# Fitting a minibinder to a carrier domain

The surface our binder covers is a mostly helical patch of the target, Carrier domain-containing protein, where methionines and a tryptophan lie beside acidic side chains. The binder has 85 residues and meets this patch mainly through its second and third helices.

Target sequence: MSLSKDKMRADIAEALEIAPEEITDEANLFDLGLDSMRLMSLVMTWQDEGEEGDLSEIWEHQTFGAWWGVVAAQRAGA

Starting binder: MSPEERERLRREFRELAADPGNEQMLRPLRMLVRVLEKAGPDAVRQARDLLRSAYESLRENGEASPEVVELVEEILRIAERAAAQ

In silico complex, binder last:
């Protein structure tokens, strides 16, 4: 289980070619330039690195904080 | 998606997953099927567009097995219906 909130932020920042500091919890990732192809690529990368669970809910959200919330909920077993 | 289509897809995914060489393709397809089943209209249209691109790429490459190409085509037809509503 390798995905942390900091790693998620860094991976998104790298994909968008922006500084991680631009990605606050309230940041709308599509306003920052994310598209569906890069979204899928990021999710597949995180699952390749061992993130388990159904991350399809990420597609319903646009902010970084909400995306981390999806991942965190999977781990808490909540 | 009809219950029959859902069950057929589950069987096809299971059968193709028996070959580890398919897993890299099957994982994003499973995600897209979940999006088509659960997500709102905007996410469904995004999934359809990804499926169109994947289908065209697979046809142009010619490296994927016919069974995988047929699976992608089947899912794309479902996505086209879902996006048209």
């Amino acid at each position: 289980m390798s995905l942390s909130k900091d790693k998620m932020r860094a991976d998104i920042a790298e994909a968008l070619e922006i500084a991680p500091e631009e990605i606050t919890d309230e940041a709308n990732l599509f306003d920052l330039g994310l598209d569906s192809m890069r979204l899928m690529s990021l999710v597949m990368t995180w699952q390749d690195e061992g993130e388990e669970g159904d991350l399809s809910e990420i597609w319903e959200h646009q902010t970084f904080g909400a995306w981390w919330g999806v991942v965190a909920a999977q781990r808490a077993g909540a | 998606m009809s219950p029959e289509e859902r069950e057929r897809l589950r069987r096809e995914f299971r059968e193709l997953a028996a070959d580890p060489g398919n897993e890299q393709m099957l994982r994003p397809l499973r995600m897209l099927v979940r999006v088509l089943e659960k997500a709102g209209p905007d996410a469904v249209r995004q999934a359809r567009d990804l499926l169109r691109s994947a289908y065209e790429s697979l046809r142009e490459n010619g490296e994927a097995s016919p069974e995988v190409v047929e699976l992608v085509e089947e899912i794309l037809r479902i996505a086209e219906r879902a996006a048209a509503q």

Nothing here is measured: structures and outcomes alike are computed predictions. Each step makes one mutation in the binder and compares it with the reference, the best design so far. Only an improvement replaces the reference.

## Step 1: R27K

Q: True or false: R27K, in helix 2, favors binding relative to the reference?

A: False; predicted binding is far worse. The binder's R27 forms a salt bridge with target D48 and a hydrogen bond to the backbone of target M44. With lysine, no reliable binding pose emerges. The charge is kept, so arginine's broad, forked end is probably needed to serve both partners.

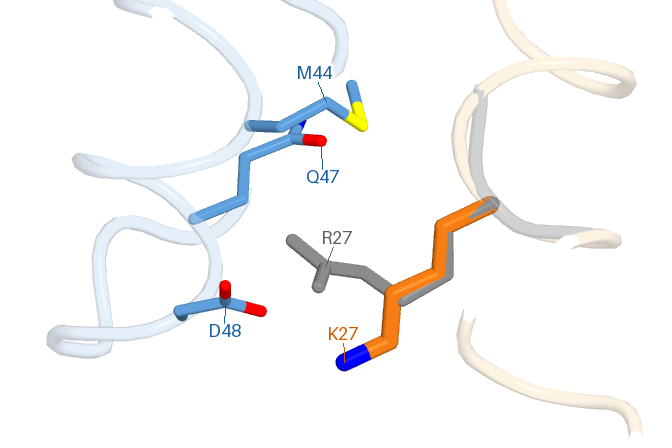
R27K laid onto the reference's pose, with the old side chain gray, the new one orange, and target M44, Q47 and D48 blue. Throughout, dashed lines are the polar contacts of just the one model drawn; the text counts only contacts that most of the models share.

## Step 2: K38R

Q: Assuming we build K38R, does it beat the reference?

A: Probably not; they are predicted to be about even. Lysine and arginine both form a salt bridge from this helix 2 position to target D54, so either positive group seems to serve.

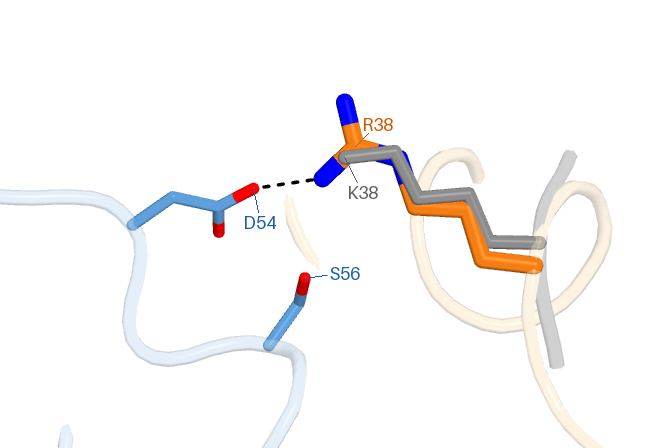
K38R beside target D54 and S56.

## Step 3: K38W

Q: What does K38W do to affinity?

A: It sharply lowers predicted affinity. Tryptophan cannot replace lysine's salt bridge to target D54, and the binder's placement becomes uncertain. Given step 2, the position appears to suit a flexible, charged chain better than a bulky, neutral ring.

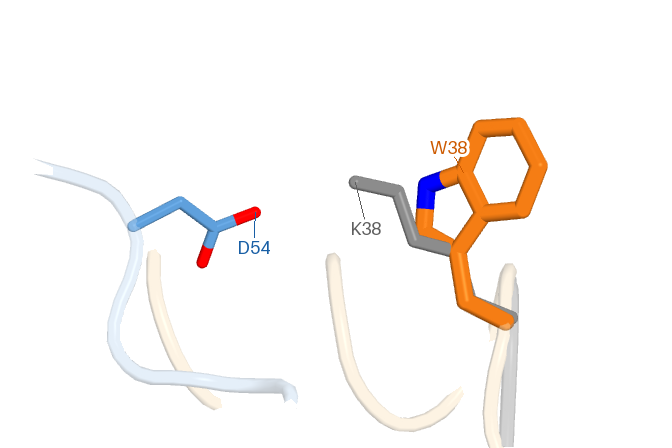
K38W laid onto the reference's pose, near target D54.

## Step 4: P28Y

Q: What is your estimate: does P28Y improve, impair or maintain binding?

A: It is predicted to impair it severely. Proline in helix 2 rests against target M40 and M44, while the tyrosine variant has no dependable pose. Its much larger ring may not fit against those methionines.

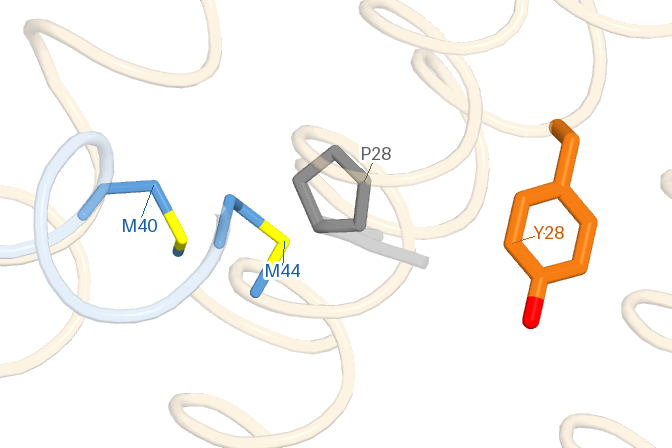
P28Y laid onto the reference's pose, with target M40 and M44.

## Step 5: A43Q

Q: Should we worry that A43Q might wreck binding?

A: Yes, binding is predicted to worsen greatly. This helix 3 alanine lies against target W59, and with glutamine no convincing complex forms. A methyl group allows a close approach that a longer, polar chain probably blocks.

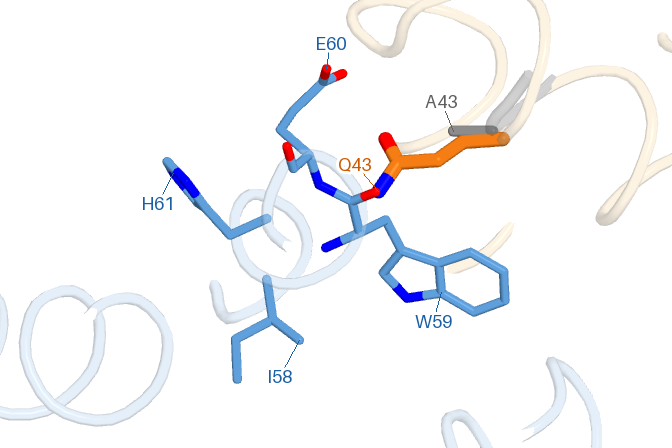
A43Q laid onto the reference's pose, with target I58, W59, E60 and H61.

## Step 6: L32F

Q: Can L32F be regarded as beneficial for engaging the target?

A: No, it is computed to be highly detrimental. Leucine in helix 2 nestles against target M40 and W59, whereas phenylalanine leaves the pose unresolved. Both are hydrophobic, so the likely trouble is the ring's size and rigidity.

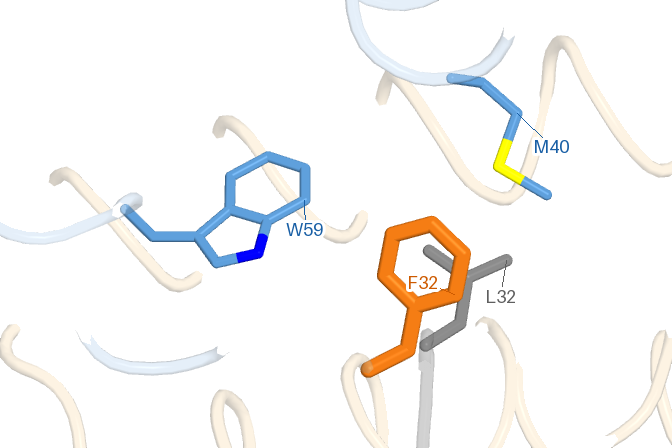
L32F with target M40 and W59.

## Step 7: D42F

Q: True or false: D42F favors binding relative to the reference?

A: True, as modelled, and D42F joins the reference. Aspartate at this helix 3 position has no lasting contact, while phenylalanine reaches target F30 and Q62. Binder M31 also gains contact with target W59, and binder A43 with target E60. The new packing may help, as may removing a negative charge near an acidic surface.

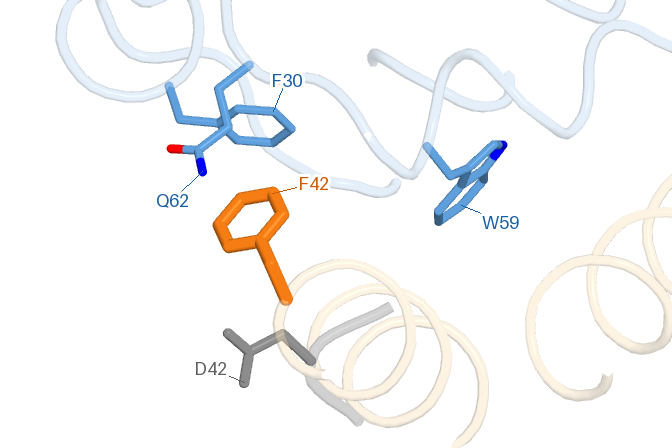
D42F with target F30, W59 and Q62.

## Step 8: F42R

Q: If we build F42R, does it beat the new reference?

A: Probably not; predicted binding is about level, so F42 stays. Arginine keeps target Q62 but loses target F30, which binder Q46 picks up, and binder A43 loses target E60. An aromatic ring thus seems optional, and step 7 may owe more to reaching Q62 or shedding the aspartate.

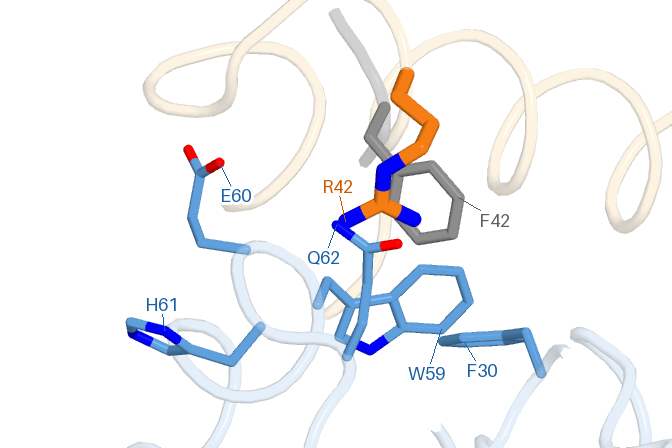
F42R with target F30, W59, E60, H61 and Q62.

## Step 9: M31L

Q: How does M31L affect affinity?

A: It lowers predicted affinity. From helix 2, methionine reaches among target M40, V43, M44, L55, S56 and W59. Leucine loses M44 and L55, probably because its shorter, branched chain fills this largely hydrophobic pocket less completely.

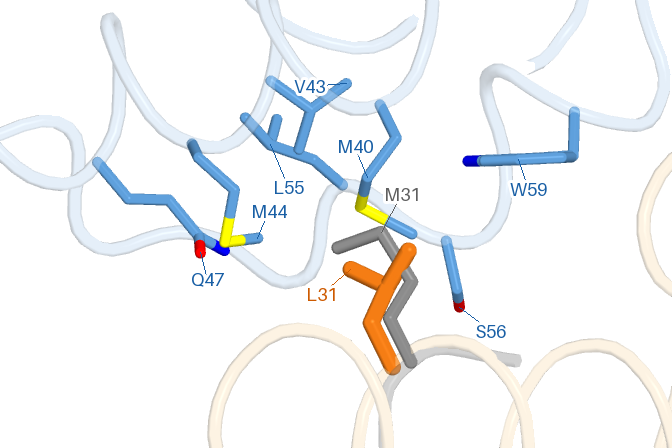
M31L among target M40, V43, M44, L55, S56 and W59.

## Step 10: M31F

Q: Would you expect M31F to improve, impair or maintain binding?

A: It impairs modelled binding badly. Phenylalanine touches the same residues as methionine. Elsewhere, binder Q46 gains a hydrogen bond to target S36, binder A47 meets target W59, and binder L50 loses target M40. These contacts do not explain so large a drop; perhaps the pocket needs methionine's flexibility.

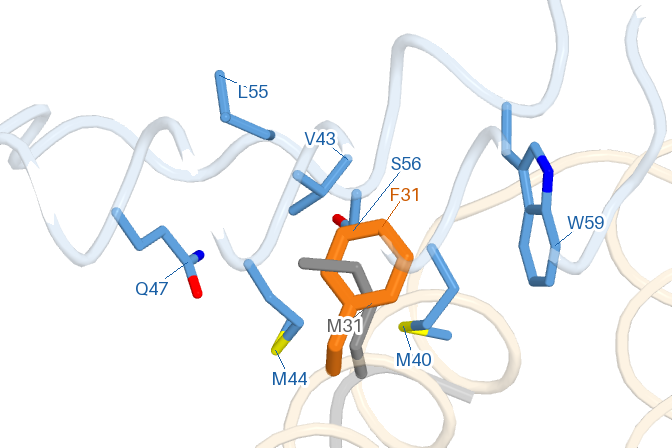
M31F among target M40, V43, M44, L55, S56 and W59.

## Step 11: R34W

Q: Is there reason to fear that R34W ruins binding?

A: Yes, predicted binding falls steeply. This helix 2 arginine forms a salt bridge with target D54, and the tryptophan variant cannot be placed with confidence. Losing the charge pair is a plausible cause, though added bulk may contribute.

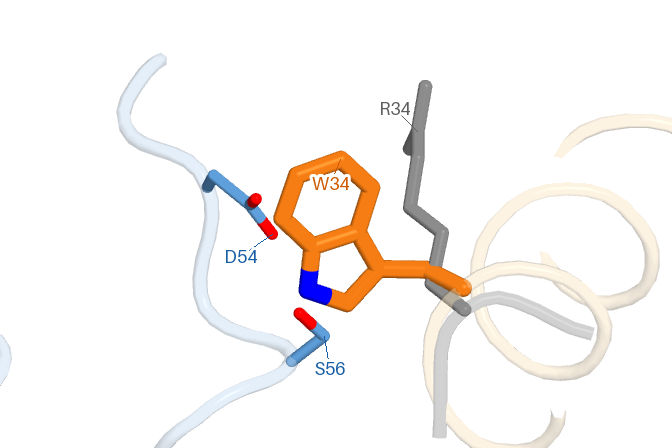
R34W near target D54 and S56.

## Step 12: Q46R

Q: Does Q46R count as beneficial for engaging the target?

A: No, it is predicted to be detrimental. Glutamine in helix 3 leans on target W59. Arginine keeps that contact and adds target F30 and a backbone hydrogen bond to target S36. The contacts leave the loss unexplained: touching more residues need not make a better design.

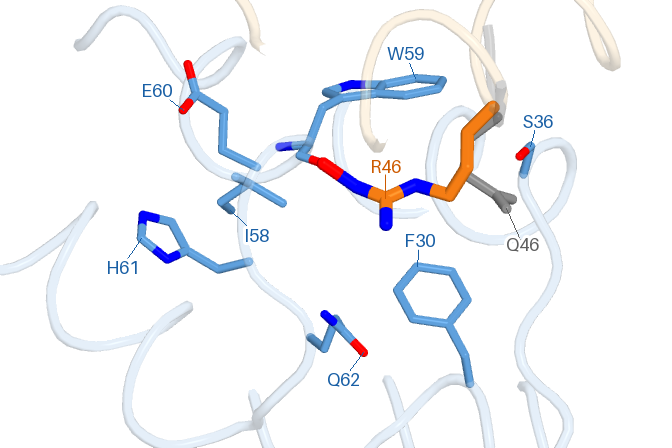
Q46R with target F30, S36, W59 and their neighbors.

## Step 13: A43W

Q: True or false: A43W favors binding over the reference?

A: False; it strongly disfavors computed binding. Alanine now sits against target W59 and E60, and tryptophan yields no trustworthy pose. As with glutamine, there is apparently too little room.

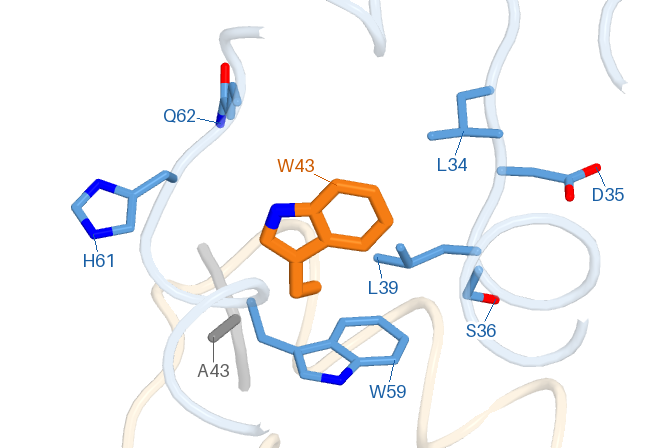
A43W with target L34, D35, S36, L39, W59, H61 and Q62.

## Step 14: A43T

Q: Suppose we build A43T: does it outdo the reference?

A: Probably not; it is predicted to fall far short. Threonine keeps target W59 and hydrogen-bonds to its backbone, but loses target E60. Binder M31 also loses target V43 and W59, and binder F42 loses target F30. Even a modest enlargement here seems to disturb packing across the interface.

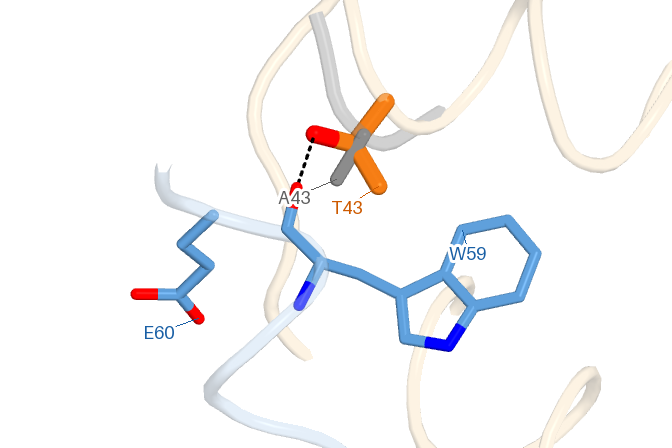
A43T beside target W59 and E60.

## Step 15: L32M

Q: What does L32M do to affinity?

A: It lowers the expected affinity. Methionine touches target M40 and W59 just as leucine does, so the contacts offer no explanation. Together with step 6, this suggests that leucine's particular shape matters.

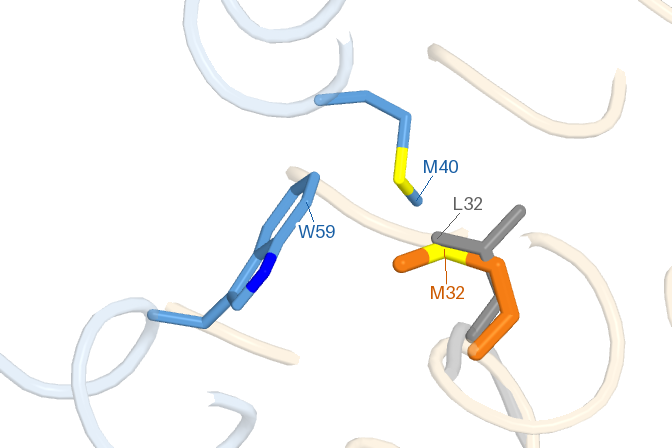
L32M with target M40 and W59.

## Step 16: A47L

Q: Your estimate for A47L: is binding improved, impaired or maintained?

A: Greatly impaired, by prediction. This helix 3 alanine only grazes target W59. Leucine makes fuller contact, but binder M31 loses its own contact with that tryptophan. The extra bulk may wedge the surfaces apart.

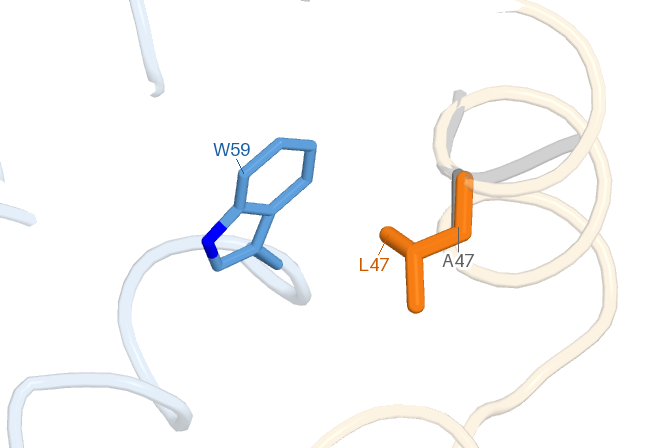
A47L beside target W59.

## Step 17: A39G

Q: Should we worry that A39G might wreck binding?

A: No, it is predicted to enhance it, and A39G is carried forward. Alanine, in the loop between helices 2 and 3, has no persistent contact. Glycine just brushes target E60, while binder Q46 gains target F30. With so little direct contact, the benefit may come from glycine's backbone freedom letting the helices settle.

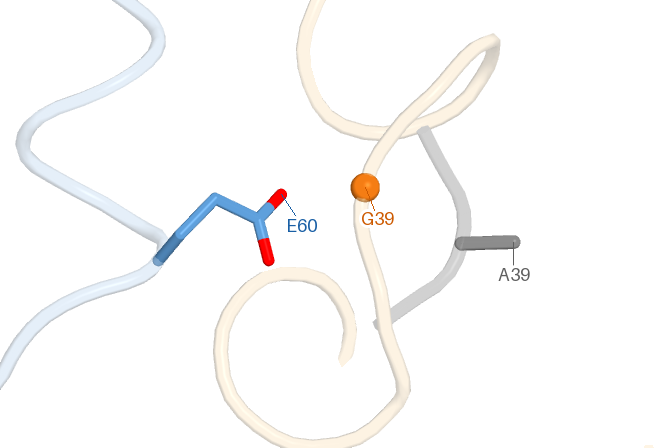
A39G near target E60.

## Step 18: L50F

Q: Can we regard L50F as beneficial for engaging the target?

A: Yes, it is computed to be beneficial, and it enters the reference. Like leucine, phenylalanine at this helix 3 position contacts target S36, M37 and M40, with a backbone hydrogen bond to S36. It loses target W59, and binder M31 loses target M40, but binder S53 gains target M37. Aromatic rings often pair well with methionine, which may outweigh the losses.

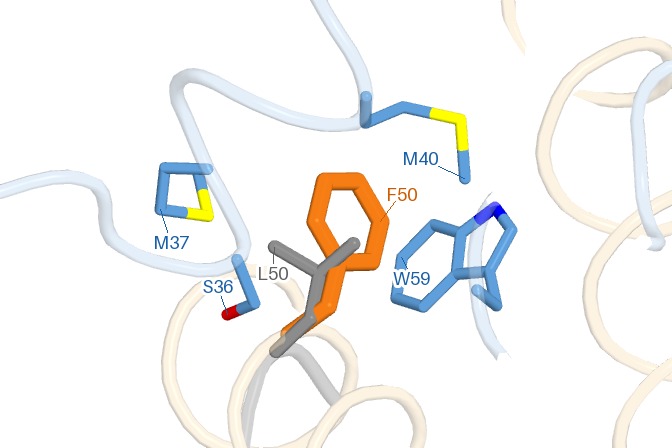
L50F with target S36, M37, M40 and W59.

## Step 19: S53G

Q: True or false: S53G favors binding relative to the reference?

A: False; predicted binding is essentially unaffected, and S53 stays. Serine in helix 3 touches target M37, while glycine makes no regular contact, so that touch appears to contribute little.

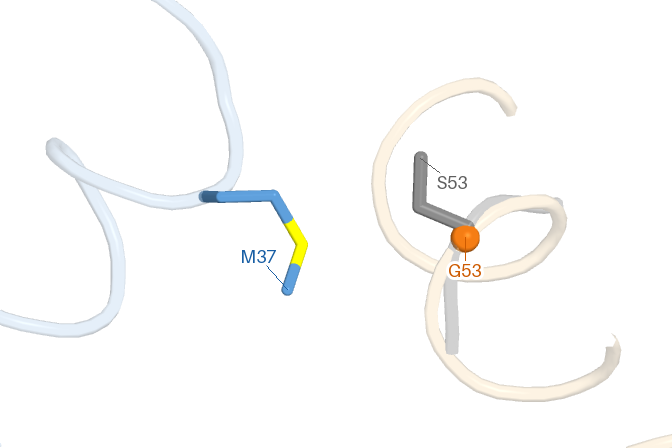
S53G near target M37.

## What this target wants

The best design carries D42F, A39G and L50F. It is predicted to bind far better than the start, with a confidently modelled interface.

Final binder: MSPEERERLRREFRELAADPGNEQMLRPLRMLVRVLEKGGPFAVRQARDFLRSAYESLRENGEASPEVVELVEEILRIAERAAAQ

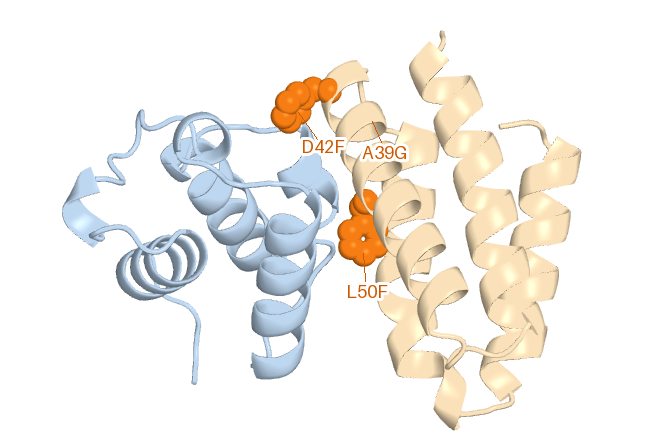
The final complex, with the target pale blue, the binder pale orange, and side chains that differ from the start as orange spheres.

The predictions favor a closely fitted hydrophobic center over target M40, M44 and W59. On the binder, that means compact P28, flexible M31 and branched L32, alongside V35, which is untested. They also favor alanine at binder positions 43 and 47, facing target W59, where every larger replacement tried does much worse.

Opposite the target's acids, they favor positive side chains: arginine at binder position 27 for target D48, and arginine at 34 for target D54. Lysine or arginine suits binder position 38, although its salt bridge is not among the final design's contacts.

Elsewhere on the binder, they favor glycine at 39, beside the G40 backbone hydrogen bond to target E60, phenylalanine or arginine over aspartate at 42, and phenylalanine at 50 against target M37 and M40. They argue against aromatic rings at 28, 31 and 32, tryptophan in place of a salt bridge, and added bulk at 43 or 47.